User: My target is a PIN domain-containing protein from Nostocales, possibly just one domain of it.

Target sequence: MRLEGRIKQAFPSALIVVPENIVQLMTNHPNDRHVLAAAVVAKANIIVTSNLKHFQDRDLAPWQIQAKSPDEFLTELYYLYPEQVIEVLQLQSQSLKKPPMSFIELLELLSREAPRFTSNIKSQI

Starting minibinder, 85 residues: MREREERERRRREADDLVVVIHRGGNDEISELIVKIIDEILELLLKRGIVKRVVVLVVDKNTKMYWKRRGKEDEEEEEEEEEERR

Computed backbone of the complex, before any changes:
Amino acid sequence: MRLEGRIKQAFPSALIVVPENIVQLMTNHPNDRHVLAAAVVAKANIIVTSNLKHFQDRDLAPWQIQAKSPDEFLTELYYLYPEQVIEVLQLQSQSLKKPPMSFIELLELLSREAPRFTSNIKSQI
Amino acid sequence: MREREERERRRREADDLVVVIHRGGNDEISELIVKIIDEILELLLKRGIVKRVVVLVVDKNTKMYWKRRGKEDEEEEEEEEEERR
């Protein structure tokens, strides 16, 4: 019995099926109601999305879920766990990307979608 | 509210991270960001910094599978095209 077995008992790691009746209870943008419903079923607190317009606070508040952009979420992770974030970024810059890139080059690439996150990191290195 | 107290409050709120990542695009930068977020959360769990991490990657066009990251890299296969290379 490995860690996987214990997690399945406490926190199912298999397929989440989102019932259609739950999807129909969501009031956010119709094309993304299945996303919010999945978050409700999973008891998530955060939806990370580049499409914040589809996840307005008025539609999420009943479920106690917040929507955050990837930039906002990464920025908060860096604020809370700076060493772990830097460690992951260093590993990603050296990993099996085509081509491998320097840490600074990785930050420049990410800045297109996560400008505040990368700017904060640059200011401290 | 002081910055130290706010940081500590946010850390308590992050002890159980149950996150849905809405994958809105298929471009390489968007996929890279999702991967980086997933790797950060996995590291936090692995080092005991957070107690529970649940990451669900949701696509606008497919049924979604809940992917749990344990301390070991145990992972269930996705039925829809999610992340299994």

What is the site like?

Advisor: The binder's first strand pairs with the target strand around Ile46 and Val48. Its second helix lies along a largely hydrophobic target surface including Phe73, Leu77, Val88 and Leu110, and its first helix reaches target Tyr79 and Leu80. All structures and binding outcomes here are computed predictions, not measurements.

User: I'm deciding whether to order E13Y+I49L+V58I. Does it bind better or worse than the starting design?

Advisor: Neither; predicted binding is about the same. Binder Glu13 has no lasting contact, whereas Tyr13 meets target Ile46, Phe73 and Leu80 and hydrogen-bonds to Glu76. The two conservative swaps keep their partners. The added contacts bring no clear gain, so the start remains the incumbent, the best design so far.

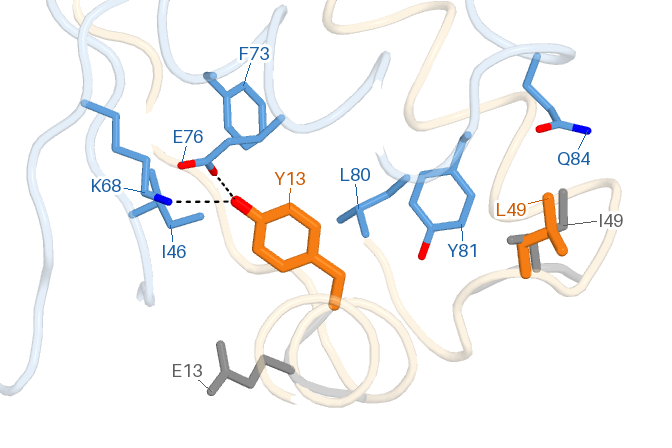
E13Y and I49L near target Ile46, Phe73, Glu76 and Tyr81, with old side chains gray, new ones orange and target residues blue. Here and below, any dashes link polar atoms that lie close in one sampled model; the description keeps to bonds found in a majority of the models.

User: I'm tempted to drop A14V+K35R+E74N from the panel. Would I miss a better binder?

Advisor: No, it is predicted to bind about the same. Binder Val14, like the alanine, only grazes target Tyr81. Arg35 trades a faint contact with target Gln92 for a spot near the like-charged Arg6, at no evident cost. Binder position 74 stays out of the interface.

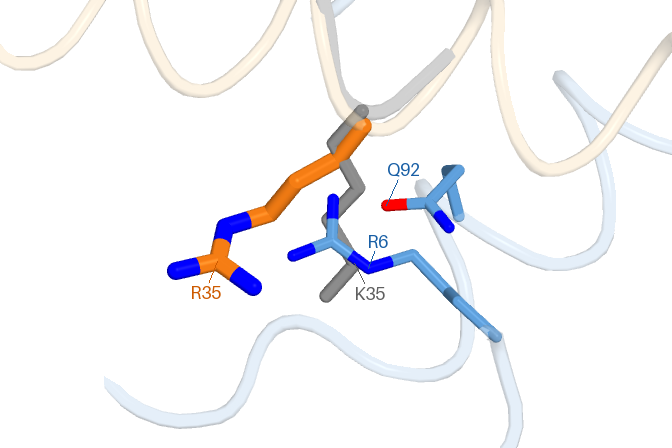
K35R with target Arg6 and Gln92.

User: Would E3L+E39K+K71L bind better or worse than the incumbent?

Advisor: Neither, by prediction. Binder position 3 loses its backbone hydrogen bond to target Tyr79, and position 71 has no steady partner. Lys39 rests against target Val88 as the glutamate does, which suggests this contact relies on the side chain's carbon stem, whatever its charge.

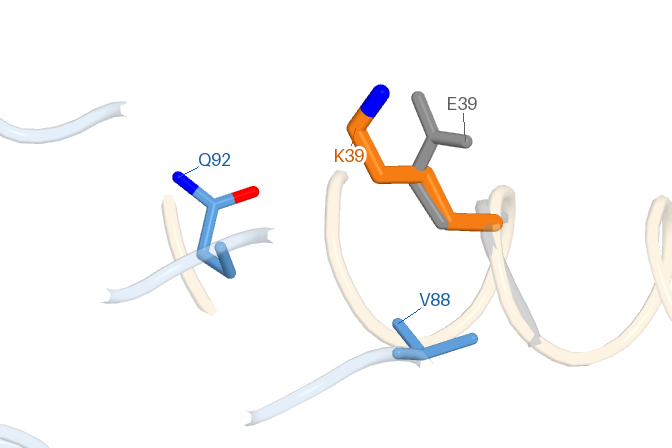
E39K with target Val88 and Gln92.

User: Is I37T+L43K+E76L worth ordering?

Advisor: Its computed binding is about the same. The smaller binder Thr37 keeps target Phe73 but loses Leu74. Binder Lys43 retains the leucine's contacts with target Gln84, Glu87 and Val88 and adds a salt bridge to Glu87, while binder position 76 stays clear. Gain and loss may cancel, or both may be minor.

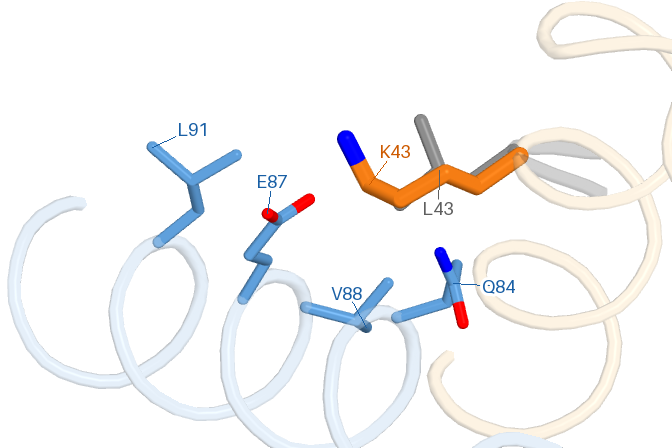
L43K with target Gln84, Glu87 and Val88.

User: Would dropping V18S+L32M+I36V cost me a better binder?

Advisor: No, the prediction is roughly level. Binder Ser18 gives up target Lys43, but strand pairing runs through the backbone, and it holds at target Asn45 and extends to Ile46. Binder Met32 switches from target Leu110 to Leu3 and Leu109, and the shorter Val36 keeps Leu89 and Leu110 but loses Gln92.

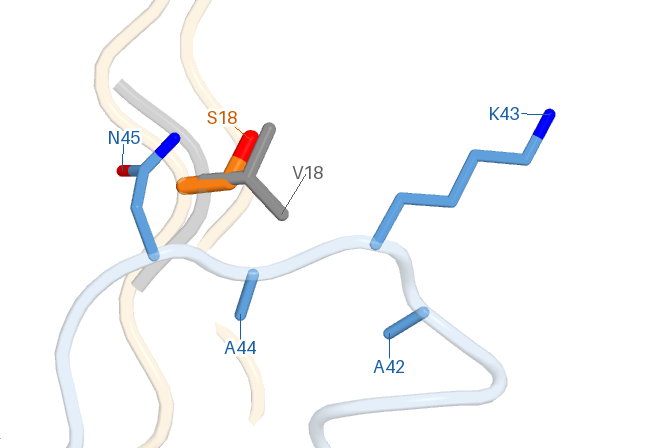
V18S with target Lys43, Ala44 and Asn45.

User: How does I49L+Y65I+W66F compare with the incumbent?

Advisor: About equal in predicted binding. Binder Leu49 keeps target Tyr81 and Gln84. Ile65 goes beyond the tyrosine's glancing contact, forming a backbone hydrogen bond with target Ile16 and meeting Val18 and Ala38. Binder Phe66, however, loses the tryptophan's hold on target Ile16, so the loop seems merely to exchange contacts.

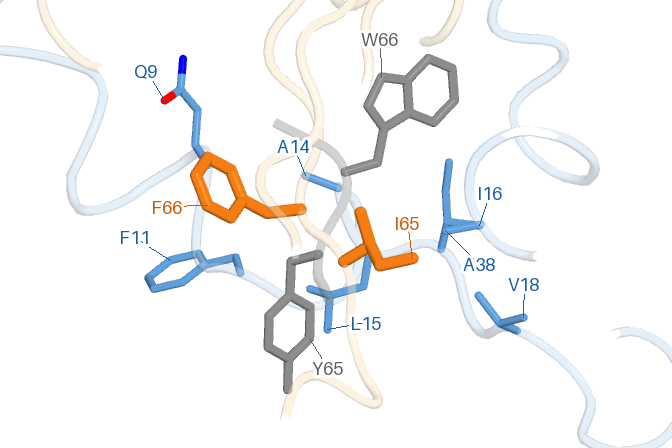
W66F and Y65I with target Ala14, Leu15, Ile16, Val18 and Ala38.

User: I might order L44G+R52Y+R68F. Better or worse?

Advisor: Worse; predicted binding drops. Binder Leu44 lies against target Tyr81 and Gln84, and glycine loses both. Tyr52 finds no partner, and Phe68 just brushes target Phe11. The binder shifts, and its Leu43 leaves target Glu87 and Val88. Glycine is the likeliest cause, since it removes a hydrophobic side chain and tends to loosen helices, but it isn't tested alone.

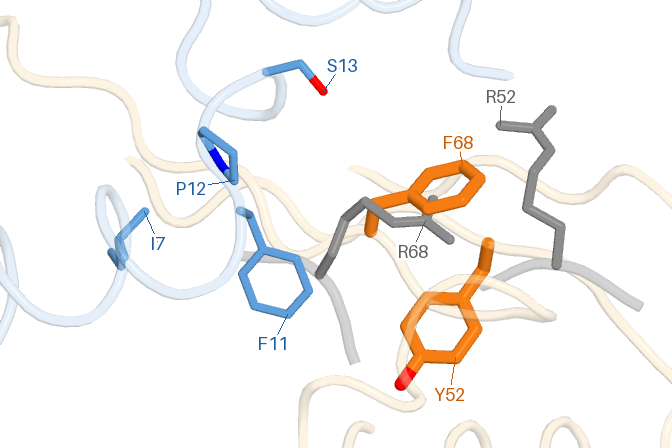
R68F and R52Y with target Ile7, Phe11, Pro12 and Ser13.

User: If I leave out E13Y+I33T+W66R, do I miss a better binder?

Advisor: Yes, keep it; it is predicted to bind better and becomes the incumbent. Binder Tyr13 again reaches target Ile46 and Leu80 and hydrogen-bonds to Glu76. Thr33 replaces isoleucine's nonpolar contact with target Glu113 by a hydrogen bond, a more natural match for a carboxylate. Binder Arg66 leaves target Ile16 and skims Phe11 and Pro12. E13Y brings no gain with its earlier companions, so the other mutations or the combination may matter.

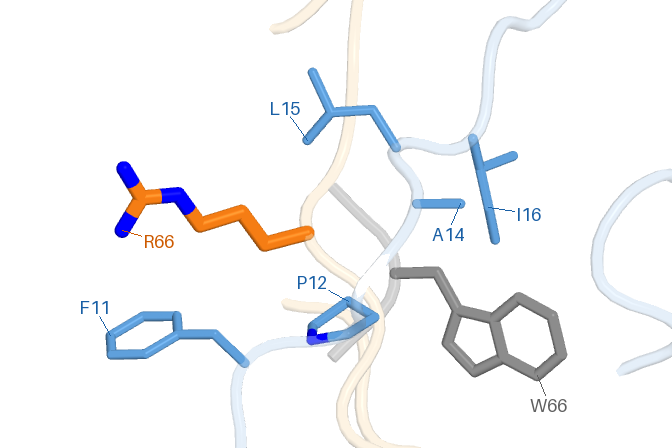
W66R with target Phe11, Pro12 and Ile16.

User: Would E39L+L56I+Y65W bind better or worse than this new incumbent?

Advisor: Neither; it is modelled as about the same. Binder Leu39 meets target Val88 in place of Gln92, and Ile56 loosens its contact with target Ile16. Trp65 abandons the tyrosine's contacts with target Ile16, Val18 and Ala38, but binder residues 62 to 64 pick up others, perhaps compensating.

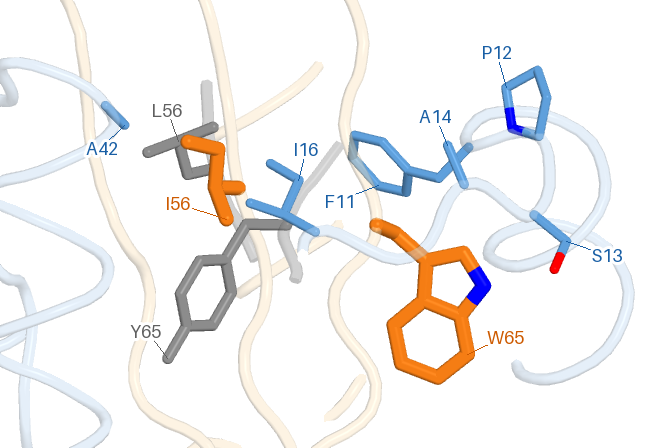
Y65W and L56I with target Phe11, Ala14, Ile16 and Ala42, the old binder laid onto the new pose.

User: Should I order R69I+E74Q+E77R?

Advisor: Predicted binding is essentially unchanged. None of these binder positions holds a steady contact before or after, which probably explains why their charges matter so little.

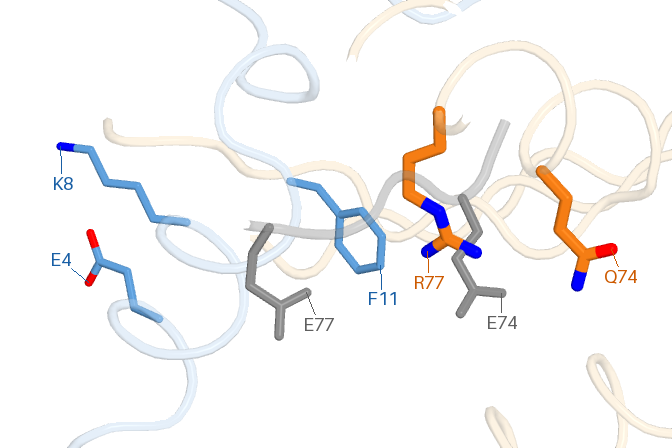
E74Q and E77R with target Glu4, Lys8 and Phe11.

User: Can I drop K35N+I40F+K67Q without missing anything?

Advisor: Yes; its predicted binding declines. Binder Phe40 keeps the isoleucine's target partners Leu77, Val85 and Val88 and adds Tyr81 and Gln84. Yet binder Ile37, Glu39 and Leu41 lose target Leu74, Gln92 and Leu77, respectively, so the ring may prop the helix away. Binder Asn35 remains marginal and Gln67 moves from target Ile16 to Ala14, and either could contribute.

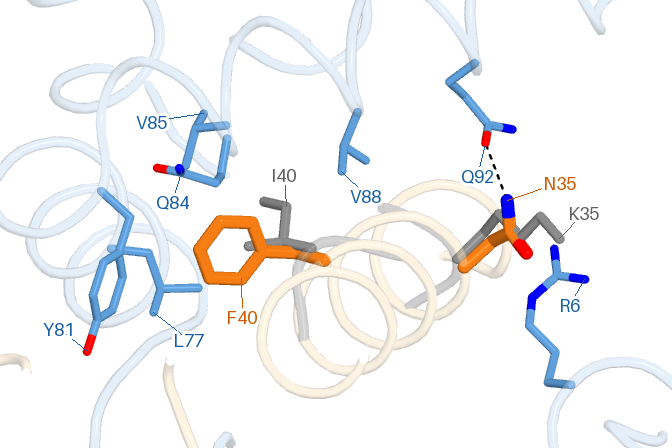
I40F and K35N with target Arg6, Leu77, Tyr81, Val85, Val88 and Gln92.

User: Would A14Y+E28P+V58I bind better or worse?

Advisor: Better, by prediction, and it becomes the incumbent. Binder Ala14 has no steady contact, but Tyr14 reaches target Ile46, Phe73, Glu76, Leu77 and Leu80. The pose shifts: binder Arg11 engages target Leu80 and Tyr81, while Tyr13 gives up Leu80 and its hydrogen bond to Glu76. Binder Pro28 hardly contacts the target, and Ile58 stays on target Val35. A ring covering a hydrophobic patch that valine did not reach is a plausible explanation, though proline may also help by stiffening its loop.

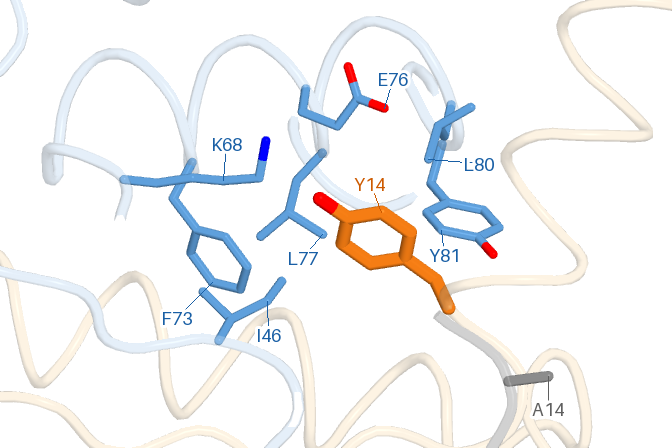
A14Y with target Ile46, Phe73, Glu76, Leu77 and Leu80, the old binder laid onto the new pose.

User: I'm considering I29A+E81A+E83Q. Does binding rise or fall?

Advisor: It is predicted to fall. Binder Ile29 nestles against target Val48, Thr49 and Pro70, whereas alanine ends up by Leu109 and Arg112 as the pose shifts. Binder Asp27 loses its backbone hydrogen bond to target Ser50 and approaches the like-charged Glu113. Binder positions 81 and 83 have no steady contacts, so I infer that the isoleucine anchors this loop.

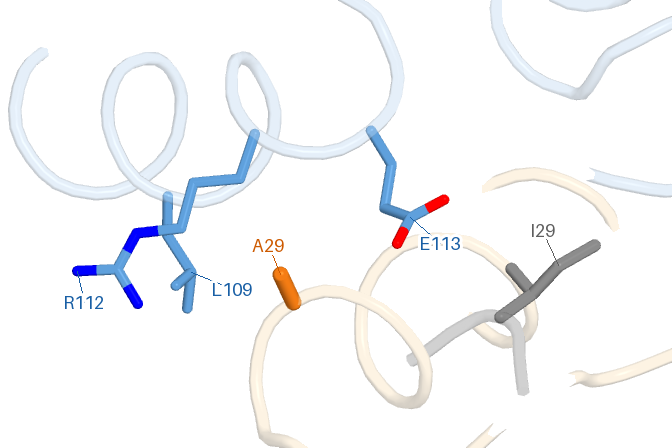
I29A with target Leu109, Arg112 and Glu113, the old binder laid onto the new pose.

User: Would skipping V18K+E31K+L43K mean missing a better binder?

Advisor: No, skip it; it is predicted to bind far worse. Binder Lys18 keeps the valine's contacts, Lys31 has none, and Lys43 again bridges to target Glu87. The pose shifts, separating binder Leu17, Val19 and Asp27 from target Asn45, Ile46 and Ser50, respectively. Since V18S and L43K appear in neutral mutants, a positive charge beside target Lys43 is one suspect, but the contacts don't explain so large a drop.

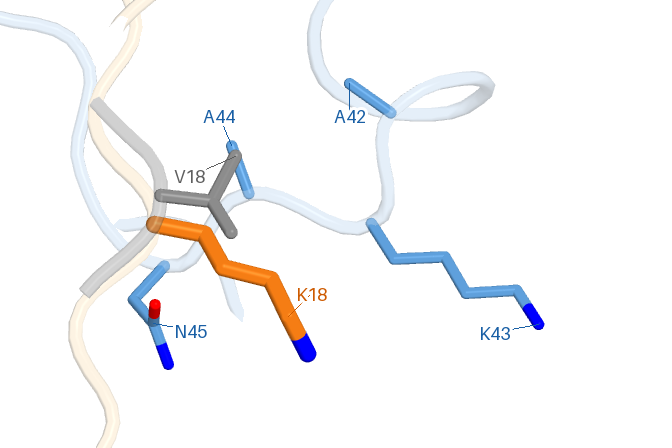
V18K with target Ala42, Lys43, Ala44 and Asn45.

User: Is L41F+L44F+I58L better or worse than the incumbent?

Advisor: Worse in the prediction. Binder Phe41 keeps target Phe73 and Leu77, Phe44 keeps Tyr81 and Gln84, and Leu58 adds Leu3 to its Val35 contact. However, the pose shifts and binder Val19 slides from target Ile46 to Phe73. The rings may be too bulky, though no single mutation can be blamed.

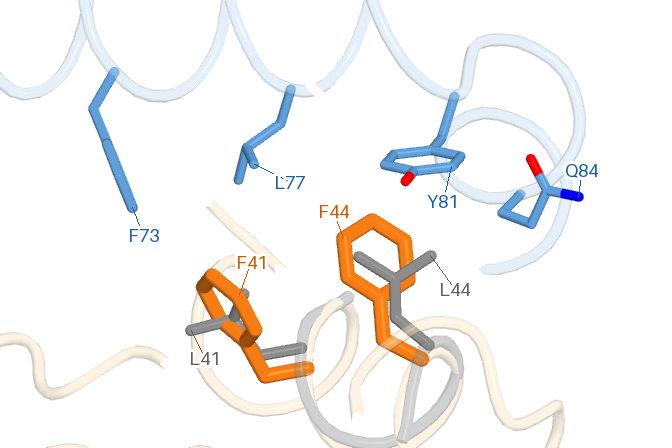
L44F and L41F with target Phe73, Leu77, Tyr81 and Gln84.

User: Would ordering L17M+V19I+E83Q get me stronger binding?

Advisor: Predicted binding stays about the same. Binder Met17 loses the leucine's firm contacts with target Asn45 and Ile46, while Ile19 keeps Ile46 and adds Phe73, possibly an even trade. Binder Tyr14 loses target Leu77, and Gln83 stays outside the interface.

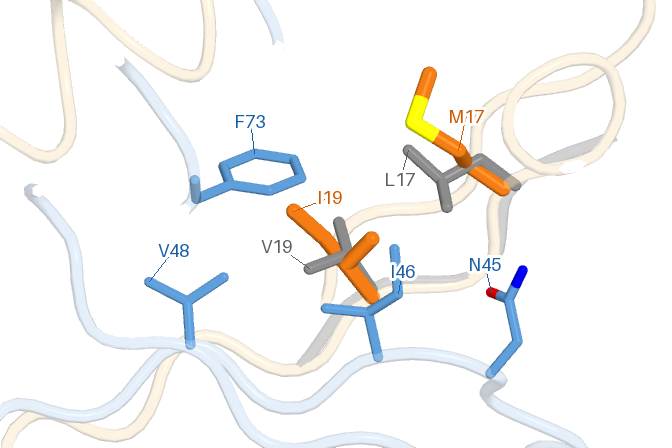
V19I and L17M with target Asn45, Ile46 and Phe73.

User: Which design is best overall?

Advisor: The one carrying E13Y+I33T+W66R and A14Y+E28P+V58I. It is predicted to bind far better than the start, with a confidently modelled interface.

Its sequence: MREREERERRRRYYDDLVVVIHRGGNDPISELTVKIIDEILELLLKRGIVKRVVVLVIDKNTKMYRKRRGKEDEEEEEEEEEERR

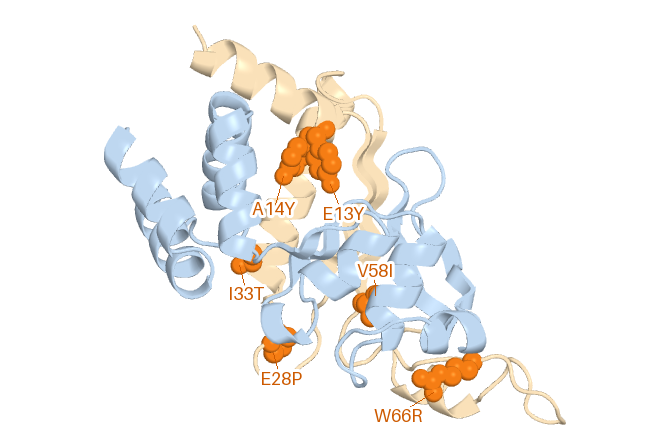
The final complex, target pale blue and binder pale orange, with side chains that differ from the start as orange spheres.

User: So what does this target want from a binder?

Advisor: The predictions favor backbone pairing from binder Val18, Val20 and His22 to target Asn45, Ile46 and Val48, with His22 also hydrogen-bonding to target Asp32 and Thr49. Beside that strand, they favor tyrosines at binder positions 13 and 14, the latter covering the target patch around Phe73, Leu77 and Leu80.

Aliphatic side chains at binder positions 32, 36, 37, 40, 41 and 44 carry the helix contact, and Ile29 appears to secure the preceding loop. Polar partners suit the target's acids: binder Thr33 meets Glu113, Arg47 meets Glu87 and Arg66 meets Glu20.

The predictions disfavor mutants with phenylalanine at binder positions 40, 41 or 44, glycine at 44 or alanine at 29, and especially the lysine trio at 18, 31 and 43. Each comes from a combined change, so the individual preferences remain inferences.